The target was the asymmetrical bis(5'-nucleosyl)-tetraphosphatase from the Parcubacteria group. The site approached by the binder combined strands bearing aromatic side chains with neighbouring loop and helical segments, and it included several positively charged residues.

Target sequence: MPALRSAGFVIFRTTSRGKRYLVLRASRNKSLIAKGKVVREFWDLPKGTLEKGETGMQAAMRETREEAGIHTIRVIDGFKETARYFTWKDGKRTLKFVAMFLAETTKEKVTLSWEHDRYEWLPYNAAYERVTLKPMKEVLRGAEKLLGEYS

Starting sequence of the 66-residue minibinder: DEYDFDDLENDDDVAKAFIKMVKKVKKKNPGMSEDEAIMKVAKYGMKKEGFTPQYVDLLMYEYFTQ

Computed backbone of the complex, before any changes:
């Protein structure tokens, strides 16, 4: 099976107290929660599958708009990190490559799609701990390292 | 036919229930890979409990990092 290709952004804001990174919680199963089940949280960055003809950057921009309602960003040159992990597609364990870029926004308000039910703007250490998958945590580490070189 | 997946209904912690069921499937089928066992339980969860692909990704992650 061909690998899945996705792209997204590490999105940050600069505040008087430092940088804040956008993290999104995948919508939790309301039926299981209503039954009183403990449903673990899945936290991620805005990203999604490339559409036909898109570059990774084009997909990352579209997904940031679609998943977070953020239309105006400043892309930070020199950052591209690829996360690699397995995902479930059509009953099959499928390798996924996620090209991650870095961008700053001045917009604090996030408008979530149906796919996410919560968002937070977190300082680096909290964002790193909050994001669920280790490959995506390492993308955040790379972003923080590069931004530290600029300050 | 199908494995008994009562753990998803009876356990309060869905991730722990998932892990238990994968282990039960593997134990009943020693030659089966972990991926195959995970697939069987995940397909049940998607079909009967509405697991999304993202949630299955989390459950796989929990299984391999327990």
């Amino acid at each position: 099976m061909p690998a899945l290709r996705s792209a997204g952004f590490v999105i940050f804001r600069t505040t008087s107290r430092g940088k804040r990174y956008l993290v999104l919680r995948a919508s939790r199963n309301k039926s299981l929660i209503a039954k009183g089940k403990v449903v673990r949280e899945f936290w991620d960055l805005p990203k999604g599958t490339l559409e036909k003809g898109e570059t990774g950057m084009q997909a990352a921009m579209r997904e940031t708009r679609e998943e977070a309602g953020i239309h105006t960003i400043r892309v930070i040159d020199g950052f591209k990190e690829t996360a690699r992990y397995f995902t479930w597609k059509d009953g099959k364990r499928t390798l996924k490559f996620v090209a991650m870029f870095l961008a700053e926004t001045t917009k604090e308000k996030v408008t979530l799609s149906w796919e996410h039910d919560r968002y937070e703007w977190l300082p680096y250490n909290a964002a790193y701990e909050r994001v669920t998958l280790k490959p995506m945590k390492e993308v955040l580490r790379g972003a923080e390292k590069l931004l530290g070189e600029y300050s | 036919d199908e494995y008994d997946f009562d753990d998803l209904e009876n356990d309060d912690d869905v991730a722990k229930a998932f892990i238990k069921m994968v282990k039960k499937v593997k134990k009943k089928n020693p030659g089966m890979s972990e991926d195959e066992a995970i697939m069987k339980v995940a397909k049940y969860g998607m079909k009967k409990e509405g697991f999304t692909p993202q949630y299955v990704d989390l459950l796989m992650y929990e299984y391999f990092t327990q």

All structures and outcomes here were computed predictions, and none was confirmed by experiment.

In the starting model, binder helix 1 and the loop before it met the target loop containing Lys37, Val38 and Arg40. In binder helix 2, Ile38 and Met39 rested on target Trp88, while Asp35 formed a salt bridge with target Arg93. Binder helix 3 lay across target Phe42, Thr87, Trp88 and Leu133. Each design was built from and compared with the template, meaning the best design up to that point.

For L58P, predicted binding to the target was lower. Binder Leu58, in helix 3, had rested against target Arg40 and Phe42, and with proline there the binder could not be placed reliably. Proline lacks both leucine's reach and the backbone NH that a helix uses for hydrogen bonding, so it may have harmed packing and helix shape together.

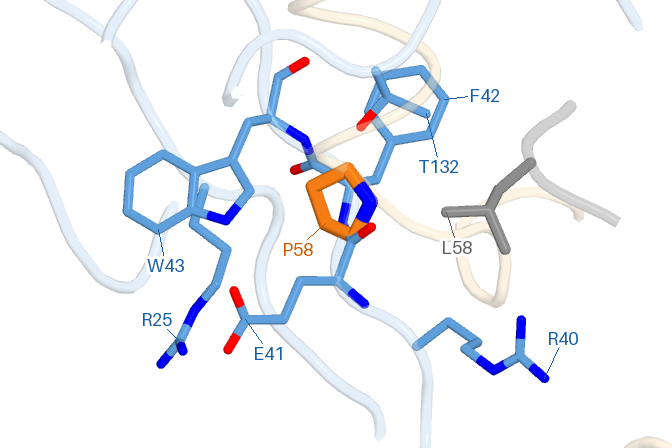
L58P laid onto the earlier pose near target Arg40, Phe42 and Thr132, with the old side chain gray, the new one orange and target residues blue. Here and below, any dashes link polar atoms that lie close in one sampled model; the description keeps to bonds found in a majority of the models.

Probably, D7N+A15S left the binder holding the target much more tightly, according to the prediction. Binder loop position 7 had no stable contact before or after, and in helix 1, Ser15 gave up the contact that Ala15 had made with target Arg40. The pose shifted. Backbone hydrogen bonds from binder Glu9, Asp11 and Asp12 to target Lys37 and Val38 disappeared, while binder Leu8 gained one to target Arg40. Binder Val14 also settled against that arginine, and binder Asp35 against target Trp88. The gain may have come from this reseating, but neither replacement could be credited alone. Both were carried forward in the new template.

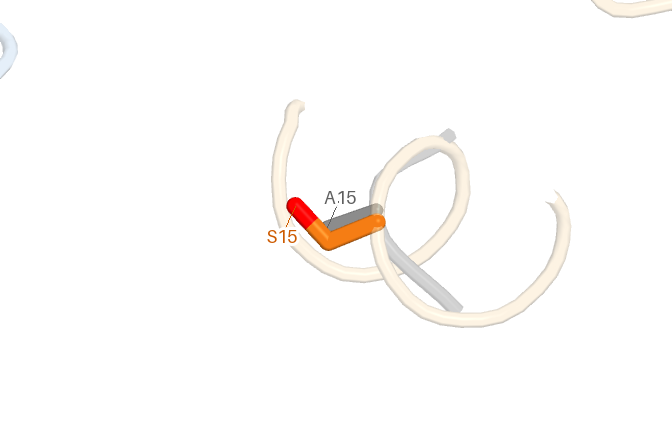
A15S, with the old binder laid onto the new pose and no target residue near enough to draw.

Taken together, D57M+Y61I appeared to disfavor binding strongly in the model. In binder helix 3, Asp57 had hydrogen-bonded to target Thr87, whereas Met57 offered only packing, against target Phe42, Tyr85 and Thr87. Binder Tyr61 had covered target Lys134 and Pro135, while the smaller Ile61 met Tyr85 and Leu133 instead. The new nonpolar contacts seemed a poor exchange for the hydrogen bond and the ring, though either replacement could have been responsible.

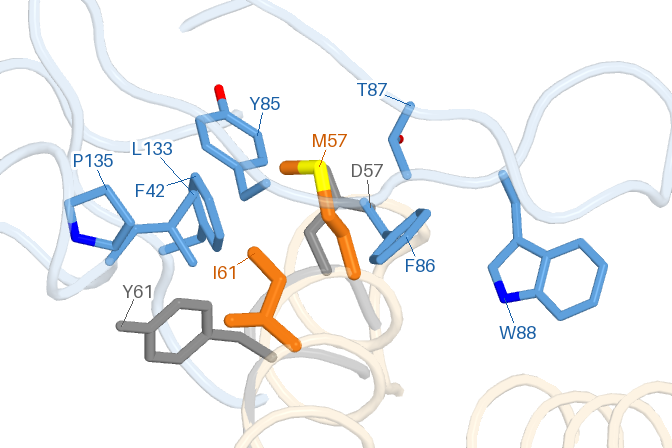
D57M+Y61I among target Phe42, Tyr85, Thr87, Leu133 and Pro135.

For D57W, computed binding was much lower. Binder Trp57 still hydrogen-bonded to target Thr87 and also reached Phe42, but binder Met60 lost its hold on target Phe86 and Thr87. A hydrogen bond at position 57 was evidently not enough, and a larger side chain may have disturbed how helix 3 sat on the strand.

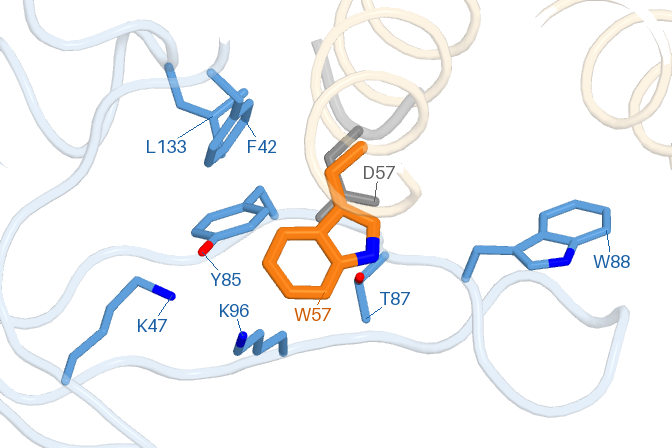
D57W beside target Phe42, Tyr85, Thr87 and Trp88.

M60K probably left the binder attached far less tightly, as modelled. Binder Met60, in helix 3, had nestled among target Phe86, Thr87, Trp88 and Arg93, and the lysine design had no dependable pose. A likely reason was the cost of placing a positive charge on a largely aromatic surface next to an arginine.

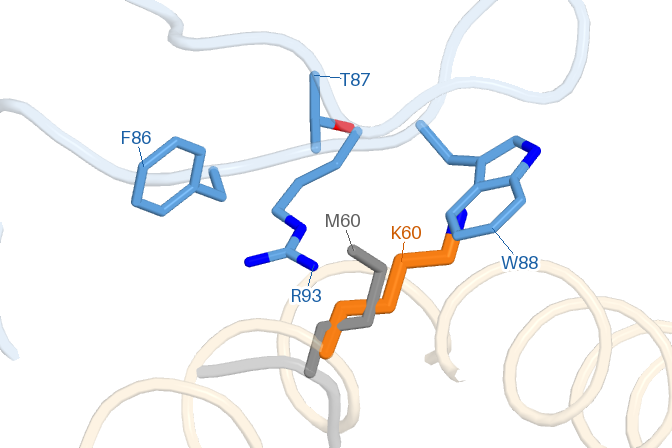
M60K with target Phe86, Thr87, Trp88 and Arg93.

Taken on its own, T52L appeared to disfavor predicted binding heavily. Binder Thr52, in the loop before helix 3, had only grazed target Ser27, Arg40 and Phe42, yet leucine left the binder's placement uncertain. Such light contacts explained little. Threonine can cap the start of a helix with its hydroxyl, so its role may have been to shape the binder.

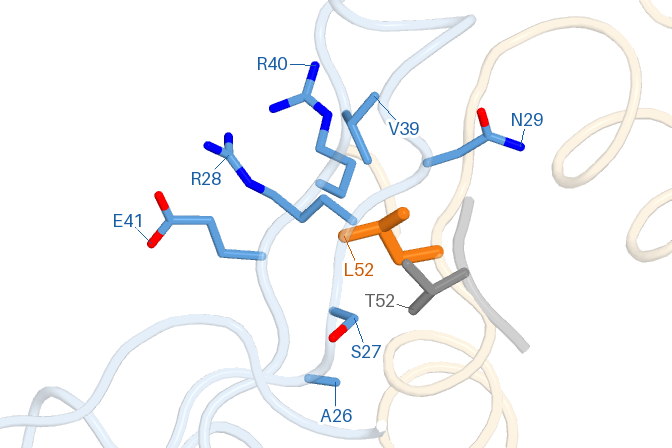
T52L laid onto the earlier pose near target Ser27, Asn29 and Arg40.

For D35H, expected binding was far lower. Binder Asp35, in helix 2, had touched target Trp88 and paired its charge with target Arg93. The histidine design gave no trustworthy pose, plausibly because a mostly neutral ring could not replace that salt bridge.

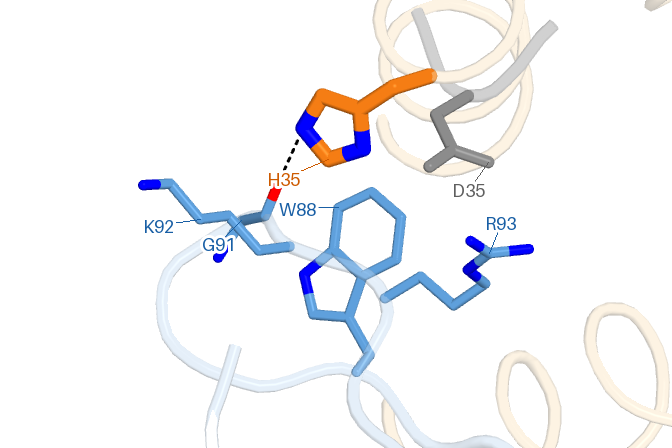
D35H near target Trp88, Lys92 and Arg93.

Probably, M46Y+Q54M left the binder with a much looser predicted grip. In binder helix 2, Met46 had brushed target Leu32, while Tyr46 found no lasting partner. In helix 3, Met54 kept the contacts of Gln54 with target Ala26 and Phe42 and added Glu115 and His116. The pose moved, however, and binder Leu8 and Val14 lost their contacts with target Arg40, while binder Asp35 no longer packed against target Arg93. These losses may have outweighed the gains, and the effects of the two replacements could not be separated.

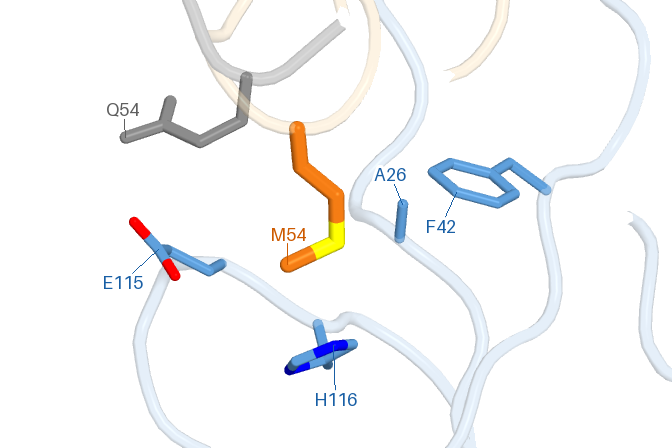
Q54M, with the old binder laid onto the new pose, near target Ala26, Phe42, Glu115 and His116.

By itself, M60H appeared binding-neutral in the model, and the template kept methionine. Binder His60 preserved the packing against target Phe86, Trp88 and Arg93, though not Thr87. Target Arg40 traded its hydrogen bond with binder Leu8 for a salt bridge with binder Asp11. Set beside the lysine result, this suggested that position 60 tolerated some polarity if the side chain was largely uncharged and could still pack.

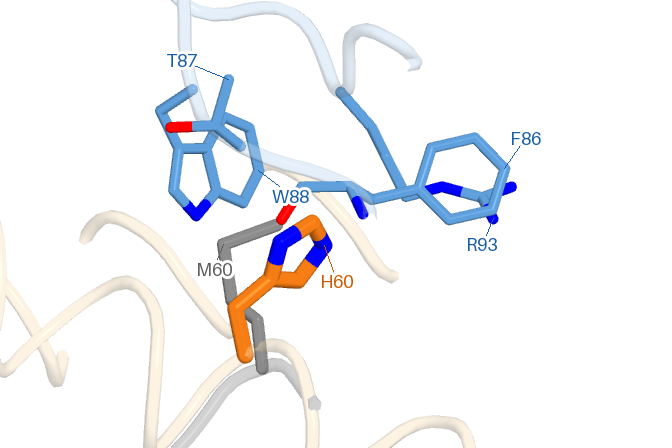
M60H against target Phe86, Thr87, Trp88 and Arg93.

For D35K, modelled binding was much lower, and no reliable pose emerged. Where binder Asp35 had offered target Arg93 an opposite charge, lysine offered a like one, presumably turning attraction into repulsion.

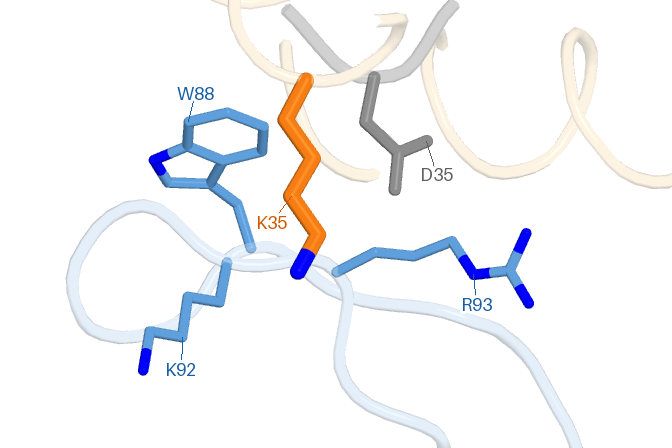
D35K beside target Trp88, Lys92 and Arg93.

S15D probably left the binder holding on less tightly, by the prediction. Neither serine nor aspartate at this position in binder helix 1 made a persistent contact with the target, so the contacts did not explain the decline. It did show that extra negative charge was not automatically helpful against this basic site.

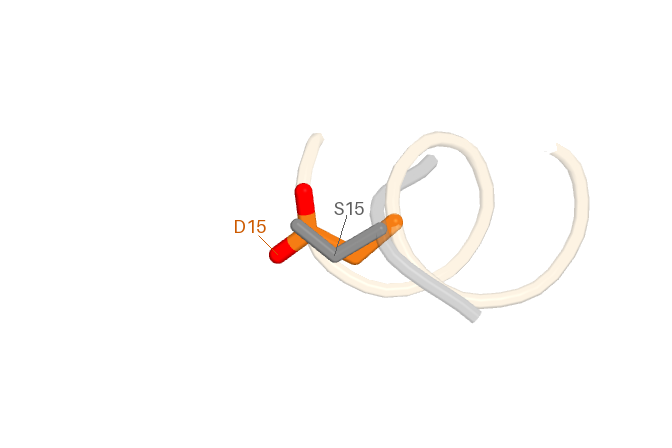
S15D, with no target residue close enough to draw.

Taken as a pair, Q54L+F64D appeared to disfavor computed binding. In binder helix 3, Leu54 retained target Ala26 and Phe42 and added His116, while Asp64 made a salt bridge to target Arg93 in place of the packing of Phe64. The binder shifted, losing the contacts of its Leu8 and Val14 with target Arg40 and of its Asp35 with target Trp88. A new salt bridge thus did not guarantee a gain, although neither replacement was isolated as the cause.

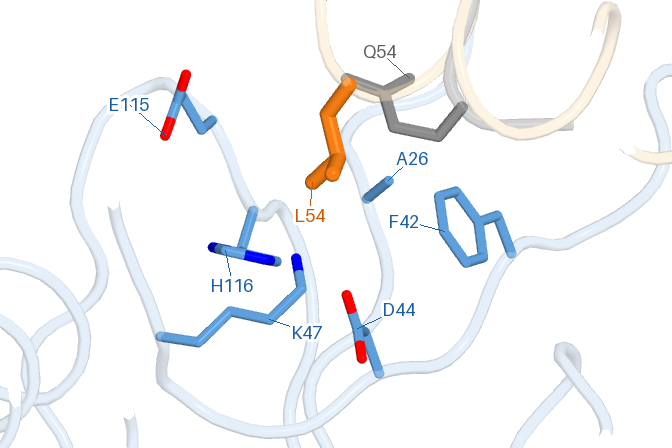
Q54L near target Ala26, Phe42, Glu115 and His116.

For D35Y+Q54Y, predicted binding was far lower, and the binder's position became uncertain. One tyrosine removed the charge that binder Asp35 had presented to target Arg93, and the other added bulk where binder Gln54 had met target Ala26 and Phe42. The earlier single replacements made position 35 a plausible cause, without ruling out position 54.

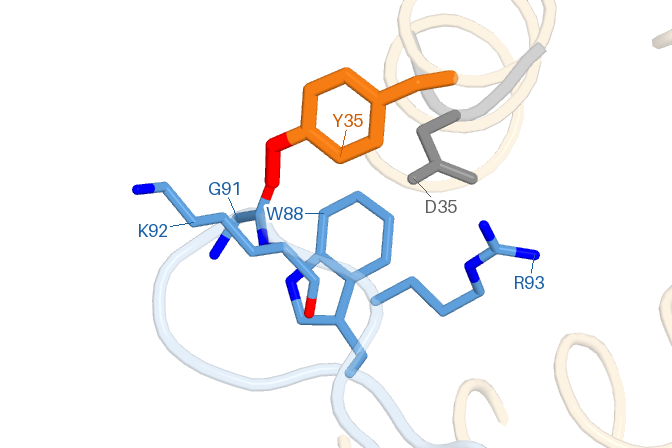
D35Y with target Trp88, Gly91, Lys92 and Arg93.

Probably, D6Y+D35W left the binder less tightly bound in the model. Binder Asp6, in the first loop, had formed a salt bridge with target Lys37, whereas Tyr6 had no regular contact. Binder Trp35 lay against target Lys92 and Arg93 without the former salt bridge. Target Trp88 lost binder Ile38 but gained binder Met46 and Val56. The new packing may have partly offset the missing charge, since the drop was smaller than in the earlier designs altered at position 35.

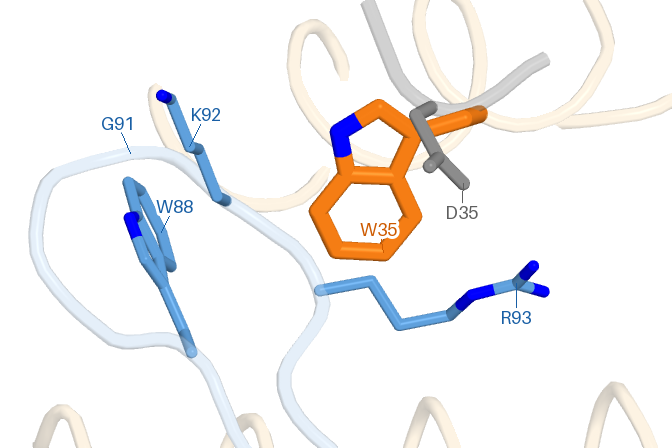
D35W next to target Trp88, Lys92 and Arg93.

Taken on its own, F5Q appeared to disfavor modelled binding sharply. Binder Phe5, in the first loop, had made a backbone hydrogen bond to target Arg40. With glutamine that bond vanished, as did the one from binder Leu8 to the same arginine. Because glutamine has the same backbone atoms, the ring may have mattered indirectly, by holding the loop in shape.

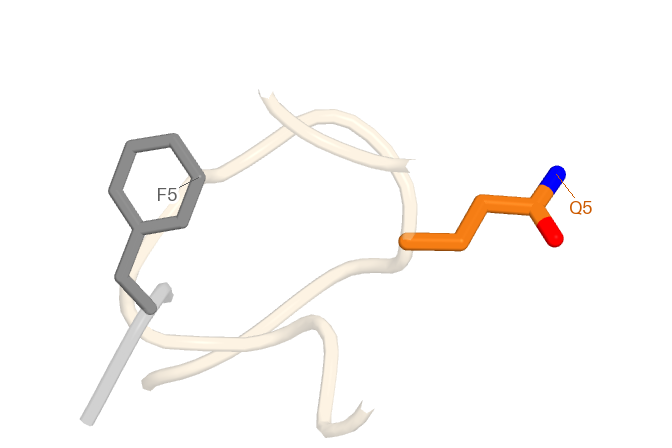
F5Q, with the old binder laid onto the new pose and no target residue within drawing range.

For D6L, predicted binding was steady, and the replacement was not kept. Binder Asp6 gave up its salt bridge with target Lys37, and Leu6 merely skimmed target Arg40. That ion pair seemed dispensable, as salt bridges from flexible, solvated loops often are.

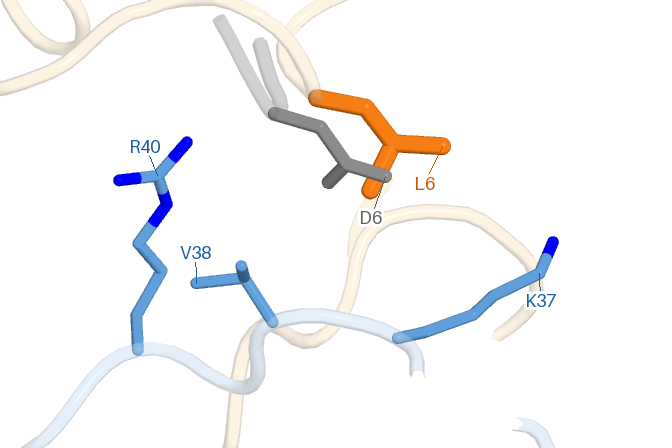
D6L near target Lys37, Val38 and Arg40.

M46E probably left the binder gripping the target far more tightly, as computed. In binder helix 2, Met46 had made only glancing contact with target Leu32, and Glu46 had no consistent partner. Elsewhere, binder Asp11 gained a salt bridge with target Arg40, binder Leu8 lost its hydrogen bond to that residue, and binder Gln54 left target Ala26. The same exchange at Arg40 had accompanied the neutral M60H, so the contacts did not readily explain the gain. Glutamate may have suited the helix surface or the site's overall positive charge. This design became the template.

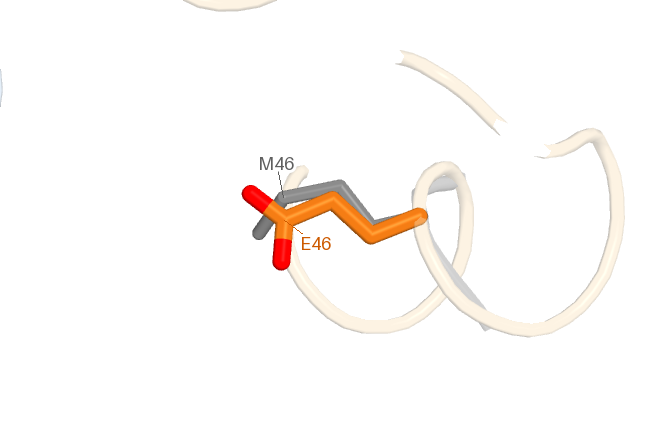
M46E, with no target residue near enough to show.

Together, D35N+E49I appeared to disfavor predicted binding strongly. Both replacements removed a negative charge from binder helix 2. Binder Asn35 still touched target Trp88 but lost Arg93. Binder Glu49 had formed a salt bridge with target Lys37, while Ile49 only brushed Leu32, Lys37 and Val38. Helix 3 also lost some packing against target Phe86 and Thr87. Since asparagine is close to aspartate in size, the result fitted a need for charge at position 35, though E49I may have shared the blame.

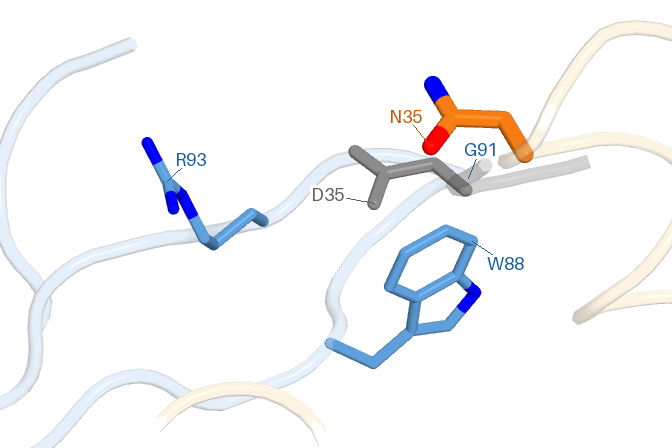
D35N beside target Trp88, Gly91 and Arg93.

For T52I, computed binding was much lower. Binder Thr52 had lightly touched target Ser27 and Phe42, and Ile52 touched Ala26 and Ser27 just as lightly, so the contacts gave little explanation. Isoleucine kept threonine's branching but, like leucine, was larger and lacked the hydroxyl. This again suggested that the turn into helix 3 needed a small polar residue.

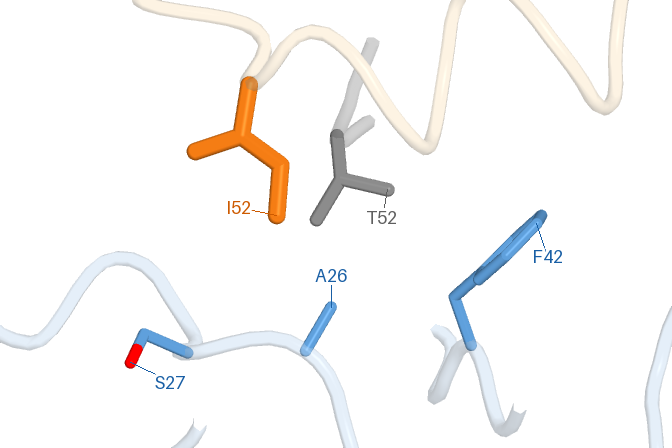
T52I near target Ala26, Ser27 and Phe42.

The best design overall was D7N+A15S+M46E, which had a confidently modelled interface and was predicted to bind far better than the starting binder.

Final sequence: DEYDFDNLENDDDVSKAFIKMVKKVKKKNPGMSEDEAIMKVAKYGEKKEGFTPQYVDLLMYEYFTQ

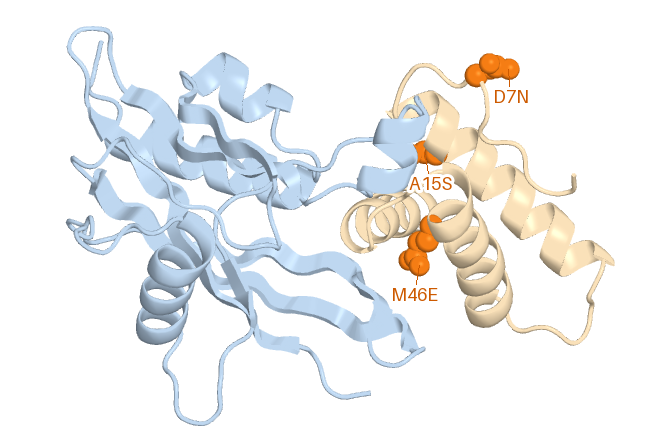
The whole final complex, with the target pale blue, the binder pale orange and the side chains of D7N+A15S+M46E as orange spheres.

The predictions favored a binder that covered the target's aromatic strand and met nearby basic residues with well-placed acids. In helix 2, this meant aspartate at binder position 35 against target Arg93, with nonpolar Ile38 and Met39 over target Trp88. In helix 3, it meant a compact hydrogen-bonding residue, Asp57, facing target Thr87, and methionine or histidine at position 60 against target Phe86 and Trp88. Binder Gln54, Leu58, Tyr61 and Phe64 extended the packing, while binder Asp11 and Glu49 paired with target Arg40 and Lys37, although most of these were never tested alone.

Positions with little side-chain contact mattered too, and the predictions favored binder Phe5, Thr52 and Glu46, along with Asn7 and Ser15 as a pair. They argued against removing the acid at binder position 35, enlarging position 57, and introducing lysine at 60, proline at 58, aspartate at 15 or a larger nonpolar side chain at 52.